Student: The target is the DUF3240 domain-containing protein from Zeimonas.
Target sequence: MTQGRTDIVLTLVAPAALEEPLVDLLLAMPELAGGFTSSPADGHGTRVPLVGADENVRGRGKRVRIEIALASAALSTLLDAIRQAMPAAPIHFWTMPILDFGSLQ
Starting antibody Fv, numbered sequentially along each chain: VH: QVQLVQSGAEVKKPGASVKVSCKASGYTFTSDLISWVRQAPGQGLEWMGWIIRSIGFTSYNQKLQGRVTMTTDTSTSTAYMELRSLRSDDTAVYYCAREPYRQGKEVVYWGQGTLVTVSS VL: DIVMTQSPDSLAVSLGERATINCKSSQSHSSDYDLVILVTWYQQKPGQPPKLLIYWTSNRASGVPDRFSGSGSGTDFTLTISSLQAEDVAVYYCQSYVGLTRTFGQGTKLEIK

This is the structural model for those sequences.
Amino acid sequence: MTQGRTDIVLTLVAPAALEEPLVDLLLAMPELAGGFTSSPADGHGTRVPLVGADENVRGRGKRVRIEIALASAALSTLLDAIRQAMPAAPIHFWTMPILDFGSLQ
Amino acid sequence: QVQLVQSGAEVKKPGASVKVSCKASGYTFTSDLISWVRQAPGQGLEWMGWIIRSIGFTSYNQKLQGRVTMTTDTSTSTAYMELRSLRSDDTAVYYCAREPYRQGKEVVYWGQGTLVTVSS
Amino acid sequence: DIVMTQSPDSLAVSLGERATINCKSSQSHSSDYDLVILVTWYQQKPGQPPKLLIYWTSNRASGVPDRFSGSGSGTDFTLTISSLQAEDVAVYYCQSYVGLTRTFGQGTKLEIK
């Protein structure tokens, strides 16, 4: 079980061009997103209609992966903020439970 | 050197609008959060809202009842705050501020303030 | 929306003595997430814009003297000046961070006794 309020990781995958806006938004809400990392990623396996799929298989998009440790109770508020800020952006997310969270200091 | 320079004092009548500017220099304007705060004479600070300049996303104090609009113009490195339907209790000094929100940016930079007087 | 209430509204403290300013947040019916509140402290002198002292409850801003410290958790937060100096005469404000909003306390006027 998690200790304290940090009990999930929210992972966002977004177009690379949205990295700075997303970081700006997260830093504006430090009580919801107290710690996160970002890393470059390449997007693969986009959803593709069966017809013409080979053209889409060769393409890949530059993406950013952002991982946020947060309280599960804050998740809907954070996701709503992202939706409000970037309503048309193709941002995908999932969550995973944290078994333990802390610092080795 | 980071500077936020605001437009000059204004005198307005009730029902009018005011648009205060905040011009930034000494850093890259495109990746920043600008807050607006006002202070009525002899009173405390009141947060009005903020704007994330890179995407134009805003959050406003609900007490301003949809009377406020914050925008930016990146070509001139300027942020704007417009307050509509002015009332006498909107008389205040209006500040812009760049909030500390990036790693290693523990300093808040404030504009010099803009006095807006609303009187009949 | 939350309300930030500072106490006292004003205080007078002798030079070299400890000054303590408190800030307490309310709970709002719309604030159903974990009420993890971060508080920022500002100092304001007459005719000047506010100056950041403490951010995120306990982190001292760059250039702020060691005599300033912040603490607290939950709904109760404290700014402490361990040994008051003449230049510390000012009004002090706490400000909360809750989601997309910010809220200032009403301010505490600090004077030399």
Nothing here was measured in a laboratory; the structures and the effects on binding are all computational predictions. The first mutant is heavy-chain F57Y with light-chain L100Y. What do those residues touch?

Tutor: Heavy-chain F57, in CDR-H2, packs on target L25, Q84 and A85. Light-chain L100, in CDR-L3, packs on target M29 and A81. The mutant ranks worse, so the working design is unchanged. Its pose is too uncertain to give new contacts. Both swaps add a polar hydroxyl to a largely greasy area, a plausible cost, but the pair can't be separated.

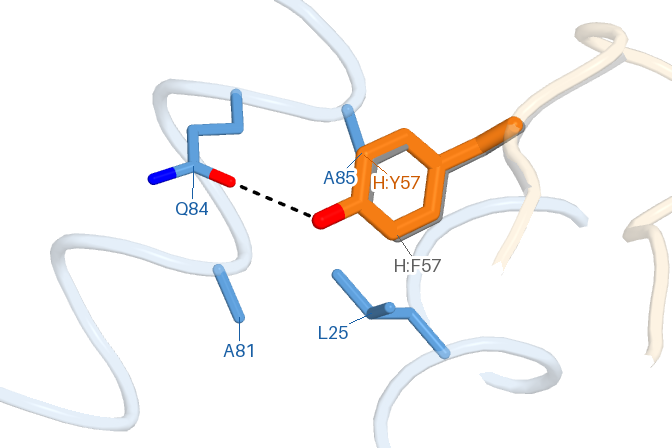
Close-up of heavy-chain F57Y near target L25, A81, Q84 and A85, with the old side chain gray, the new one orange and the target residues blue. Dashes in these pictures mark polar contacts in a single prediction; a bond that most other predictions lack is treated as absent in the text.

Student: Next, heavy-chain Y101H in CDR-H3 with light-chain L35I in CDR-L1?

Tutor: Heavy-chain Y101 packs on target D24 and L27, while light-chain L35 only grazes target R5. The modelled interaction stays about as strong, and the working design stands. H101 keeps just a faint touch on L27, but I35 now packs on target E31 and L32. Perhaps the gain on one chain offsets the loss on the other.

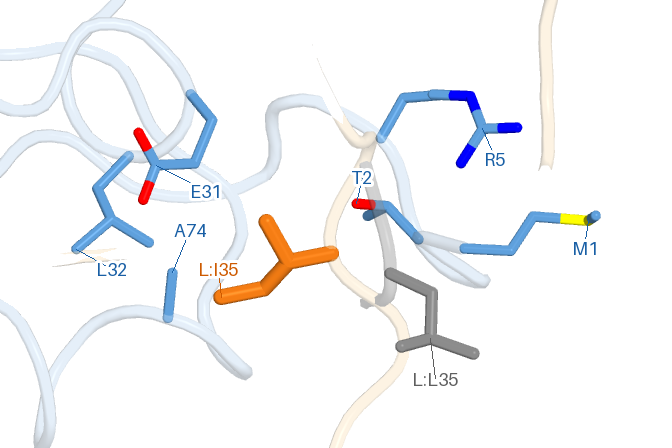
Close-up of light-chain L35I near target M1, T2, R5, E31, L32 and A74.

Student: What about light-chain L38F in CDR-L1 together with light-chain L100H?

Tutor: L38 lies against target P30 and E31, and L100 against M29 and A81. The modelled interface deteriorates badly, so this mutant is dropped. With no reliable pose, the contacts can't say why. Histidine is more polar than leucine and may suit the greasy M29 and A81 poorly, but L38F could share the blame.

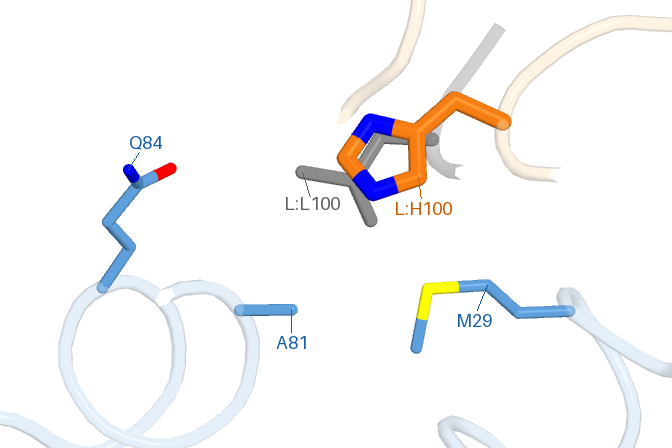
Close-up of light-chain L100H near target M29, A81 and Q84.

Student: Then light-chain L38Y, paired with light-chain G99A in CDR-L3?

Tutor: L38 has the same P30 and E31 contacts, and G99 makes a hydrogen bond from its backbone to target E31. The mutant ranks about level, and the working design stays. Y38 still packs on P30 and E31, and A99 keeps the backbone bond, which doesn't depend on a side chain. Light-chain W56 also gains packing on target L27.

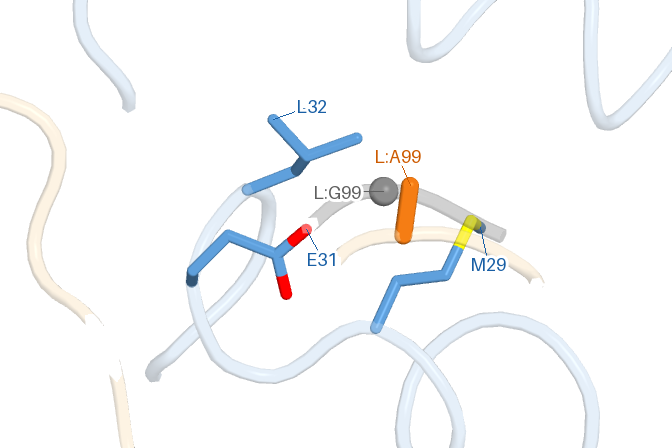
Close-up of light-chain G99A near target M29, E31 and L32.

Student: Now heavy-chain I52T in CDR-H2 with light-chain L38R?

Tutor: Heavy-chain I52 packs on target D24 and L25; light-chain L38 is still on P30 and E31. This pair is computed to be strongly unfavorable and is not kept. Again there is no dependable pose. Threonine is smaller and more polar than isoleucine, and arginine puts a charge where leucine was greasy; either could hurt.

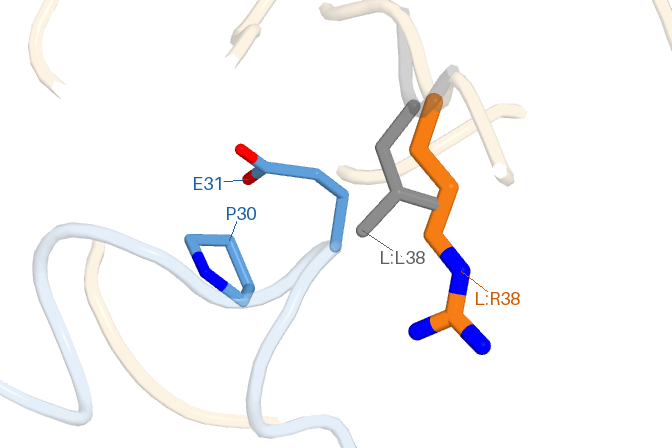
Close-up of light-chain L38R, laid onto the earlier design's pose, near target P30 and E31.

Student: Heavy-chain Y101L with light-chain Y97L in CDR-L3?

Tutor: Heavy-chain Y101 packs on target D24 and L27, and light-chain Y97 on P30. The mutant ranks far better and becomes the working design. L101 keeps both contacts and adds A28, while L97 stays on P30. Heavy-chain I52 loses its packing on D24. A greasy leucine plausibly suits L27 and A28, though the gain belongs to the pair.

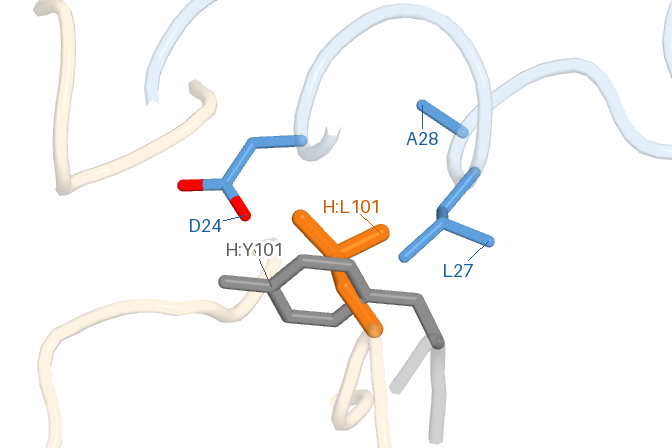
Close-up of heavy-chain Y101L near target D24, L27 and A28.

Student: From there, heavy-chain I55T in CDR-H2 and light-chain D32S in CDR-L1?

Tutor: Heavy-chain I55 packs on target P21, and light-chain D32 only brushes S76 and T77. The outcome is about even, so the working design holds. T55 still packs on P21, and S32 has no steady partner. Threonine keeps a methyl group, which may be enough at P21.

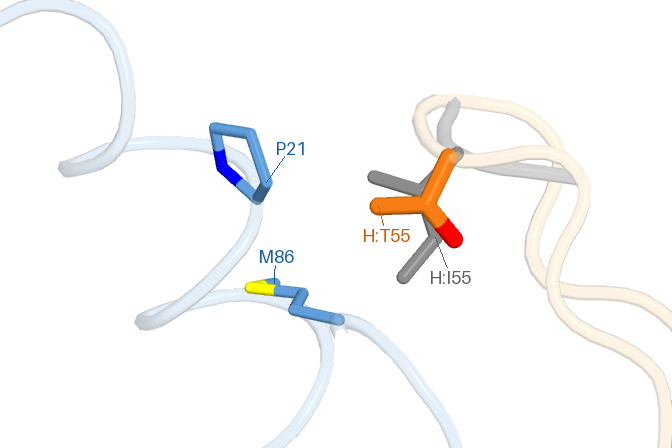
Close-up of heavy-chain I55T near target P21 and M86.

Student: Heavy-chain L101N with light-chain L97Y, the second restoring the starting residue?

Tutor: L101 packs on target D24, L27 and A28; L97 packs on P30. The modelled interaction gets weaker, and the mutant is set aside. N101 barely reaches L27, whereas Y97 still packs on P30. Heavy-chain R102 also loses its salt bridge with E20, despite new packing by heavy-chain S31 on E20 and light-chain Y33 on A73. Polar asparagine probably suits L27 and A28 less well than leucine, but L97Y may contribute.

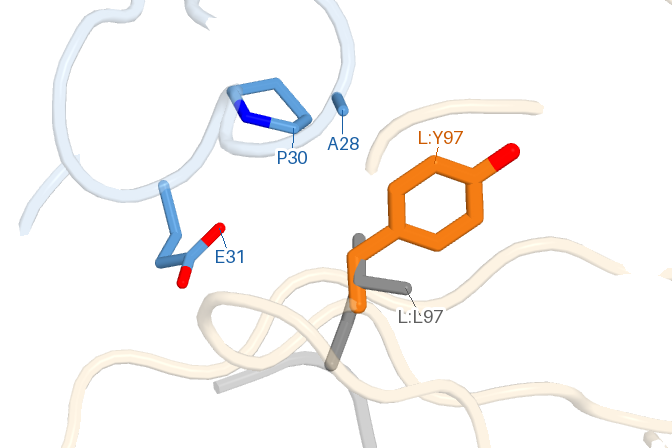
Close-up of light-chain L97Y near target A28, P30 and E31.

Student: Heavy-chain I55R with heavy-chain R102N in CDR-H3?

Tutor: I55 packs on target P21. R102 forms salt bridges with E20 and D24, hydrogen-bonds to the E20 backbone and packs on V23. The mutant ranks worse, leaving the working design in place. R55 gains a salt bridge with D24 and packs on E20, P21 and D24, but N102 only grazes L27. Heavy-chain S54 also loses its hydrogen bond to D24. The new charge pair apparently doesn't make up for losing R102's.

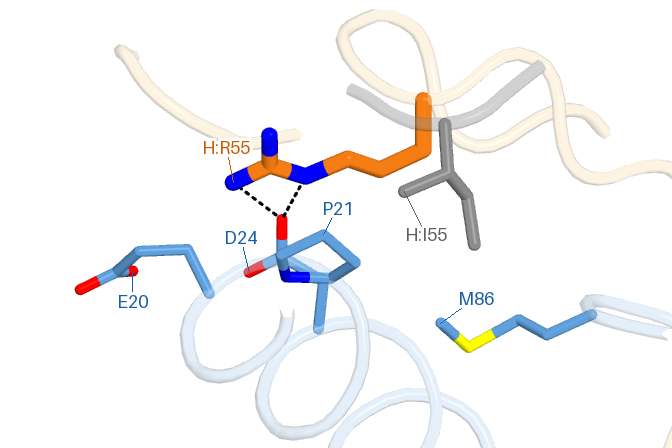
Close-up of heavy-chain I55R near target E20, P21, D24 and M86.

Student: Heavy-chain G104R in CDR-H3 and light-chain H29P in CDR-L1?

Tutor: Neither old residue has a steady target contact. Even so, the modelled interface improves, and this mutant becomes the working design. R104 still touches nothing steadily, and P29 only skims E31. The pose shifts: heavy-chain I52 packs on D24 again, heavy-chain F57 reaches A81 and light-chain Y33 reaches G35. The swapped residues' own contacts don't explain the gain.

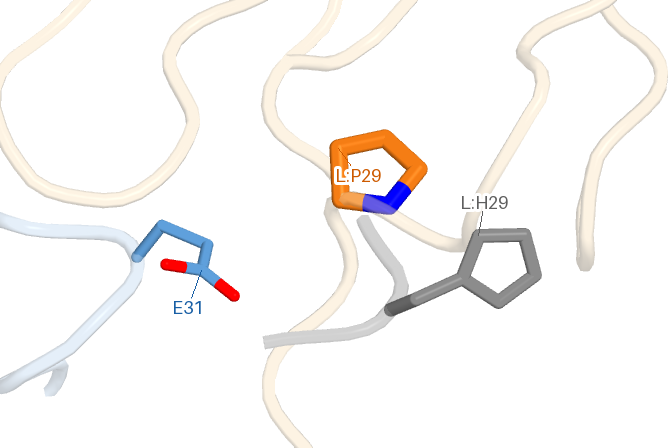
Close-up of light-chain H29P near target E31, with the old binder laid onto the new pose.

Student: Heavy-chain L33F in CDR-H1 with light-chain P29H, which brings the histidine back?

Tutor: L33 lightly touches target A28, and P29 lightly touches E31. The pair is computed to be unfavorable, so it goes no further. Neither new residue finds a steady contact, and in the shifted pose heavy-chain I52 loses D24 and A28 while F57 loses A81. Phenylalanine may be too bulky beside A28, but P29H could matter as well.

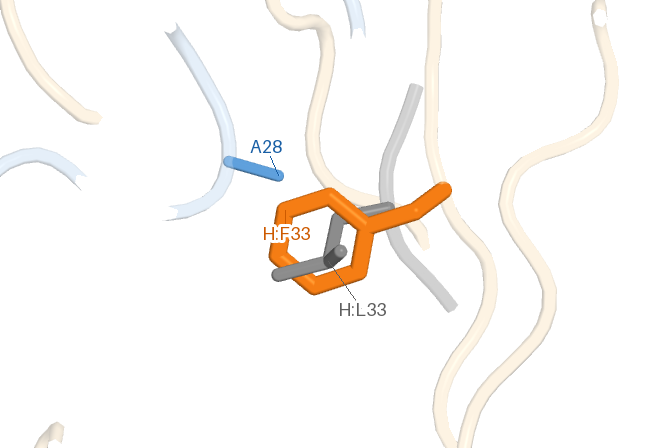
Close-up of heavy-chain L33F near target A28.

Student: Light-chain Y33S with light-chain D34N, both in CDR-L1?

Tutor: Y33 now packs on target G34, G35, A69 and F101, while D34 barely meets G34. The ranking hardly moves, and the working design remains. S33 has no steady contact, and N34 only brushes A73. The pose shifts, heavy-chain R102 gains L27, and heavy-chain W50, I52 and F57 each lose a contact. Y33's broad packing seems to count for little here.

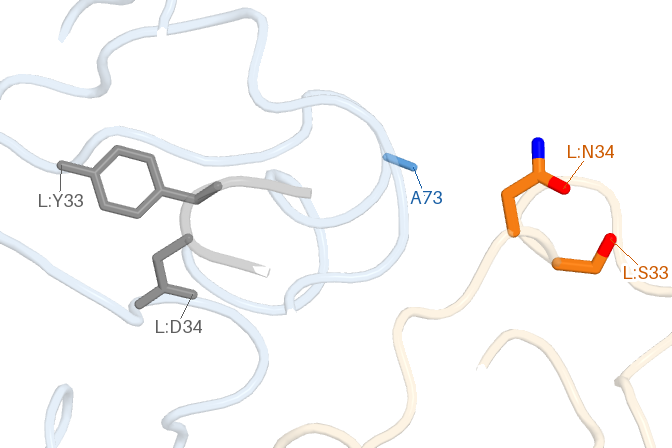
Close-up of light-chain Y33S and D34N near target A73, with the old binder laid onto the new pose.

Student: Light-chain P29K with light-chain L100M?

Tutor: P29 grazes target E31, and L100 packs on M29. The modelled interaction is essentially unchanged, so nothing is carried forward. K29 finds no steady contact, while M100 packs on A81 in a shifted pose. Methionine is greasy like leucine, which may be why it is tolerated.

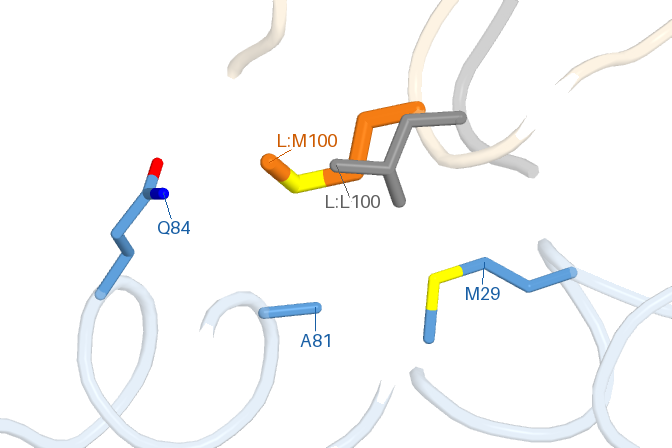
Close-up of light-chain L100M near target M29, A81 and Q84.

Student: Heavy-chain R102H with light-chain D32Y?

Tutor: R102 has its salt bridges with target E20 and D24, the bond to E20's backbone and packing on V23. D32 now packs on R5 and F101. The mutant ranks far worse and is rejected. H102 only grazes L27, and Y32 has no steady contact. Losing R102's charge pairing is a likely cause, though D32Y also removes a negative charge near R5.

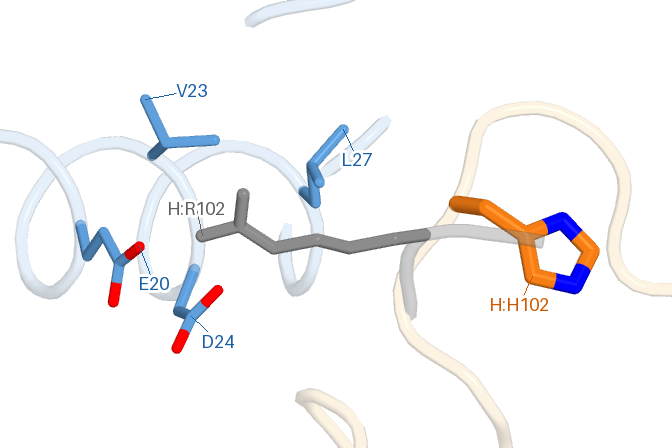
Close-up of heavy-chain R102H near target E20, V23, D24 and L27.

Student: Light-chain Y33D with light-chain T57D in CDR-L2?

Tutor: Y33 packs on target G34, G35, A69 and F101; T57 touches nothing steadily. The modelled interaction gets stronger, and this mutant becomes the working design. D33 hydrogen-bonds to both the side chain and backbone of T6, while D57 stays without a steady contact. Light-chain S31 now packs on E31 and hydrogen-bonds to the backbones of E31 and G34. The polar aspartate plausibly suits T6, though T57D's share is unknown.

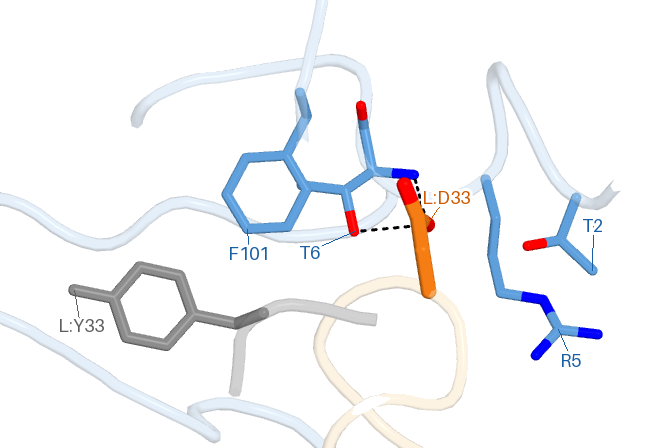
Close-up of light-chain Y33D near target T2, R5, T6 and F101, with the old binder laid onto the new pose.

Student: Heavy-chain I55T again, now with heavy-chain E99R in CDR-H3?

Tutor: I55 now packs on target P21 and L25, and E99 has no steady contact. The mutant ranks about the same, so the working design stays. T55 keeps P21 but not L25, and R99 faintly touches L27, A28 and P30. The pose shifts, and heavy-chain R102 loses its E20 salt bridge. Gains elsewhere, such as heavy-chain W50 on M29, may balance this.

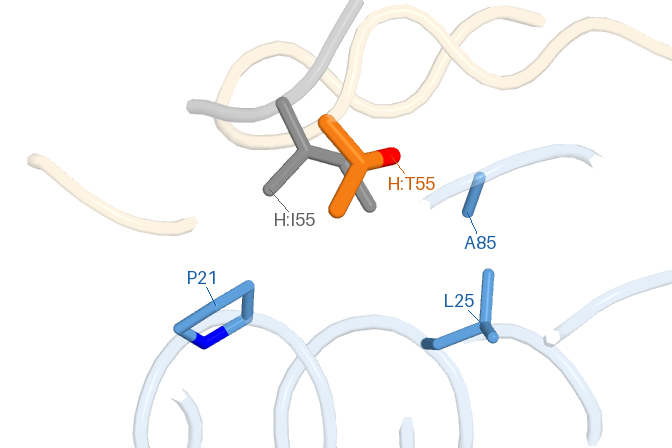
Close-up of heavy-chain I55T near target P21, L25 and A85.

Student: And heavy-chain I55T with light-chain V98S in CDR-L3?

Tutor: I55 packs on P21 and L25, and V98 on target E31. The modelled interface deteriorates, and the working design is kept. T55 holds P21, but S98 barely touches E31, and light-chain S31 loses its bonds to the E31 and G34 backbones. As I55T came out level in two other pairs, V98S is the likelier culprit: serine is smaller and offers less to pack.

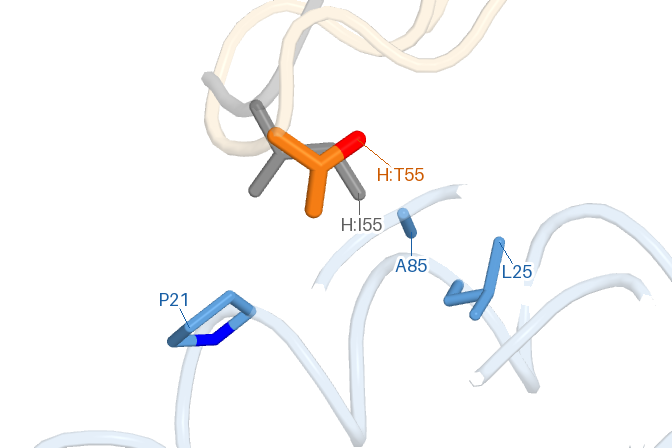
Close-up of heavy-chain I55T near target P21, L25 and A85.

Student: Which design comes out best overall?

Tutor: The one carrying heavy-chain Y101L/G104R and light-chain H29P/Y33D/T57D/Y97L. It ranks far better than the start, with a confident predicted interface.
Best design: VH: QVQLVQSGAEVKKPGASVKVSCKASGYTFTSDLISWVRQAPGQGLEWMGWIIRSIGFTSYNQKLQGRVTMTTDTSTSTAYMELRSLRSDDTAVYYCAREPLRQRKEVVYWGQGTLVTVSS VL: DIVMTQSPDSLAVSLGERATINCKSSQSPSSDDDLVILVTWYQQKPGQPPKLLIYWDSNRASGVPDRFSGSGSGTDFTLTISSLQAEDVAVYYCQSLVGLTRTFGQGTKLEIK

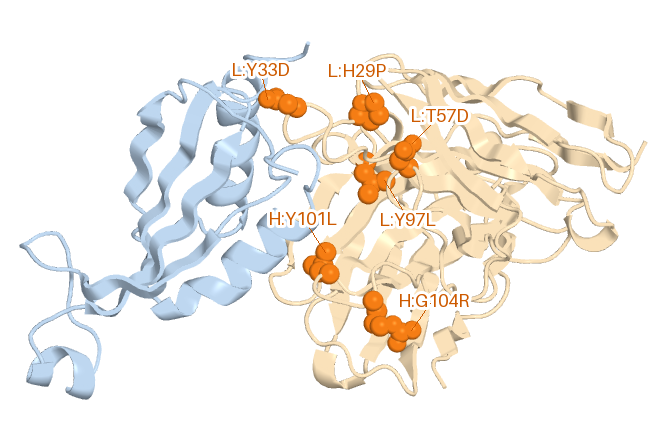
The whole final complex, target pale blue and binder pale orange, with the side chains that differ from the start as orange spheres.

Student: So what does this target want from a binder?

Tutor: The predictions favor a greasy heavy-chain surface over target L25, L27, A28, A81 and A85, supplied by I52, F57 and L101. Polar replacements at these positions mostly sit in losing pairs, though Y101H came out level. Beside it, target E20 and D24 favor a positive charge: keep heavy-chain R102, since both mutants lacking it rank worse. Heavy-chain S31 and S54 add hydrogen bonds to D24. Position 55 is more forgiving, accepting threonine in two of three pairs.

On the light chain, L38 and W56 cover P30. Tyrosine is tolerated at 38, but phenylalanine and arginine appear only in losing pairs. Position 100 favors a flexible greasy residue, leucine or methionine; avoid tyrosine and histidine. V98 packs on E31, and G99 bonds to it through its backbone, so alanine is tolerated at 99. D33 suits T6, with S31 bonding nearby. Most swaps came in pairs, so these are leanings rather than isolated effects.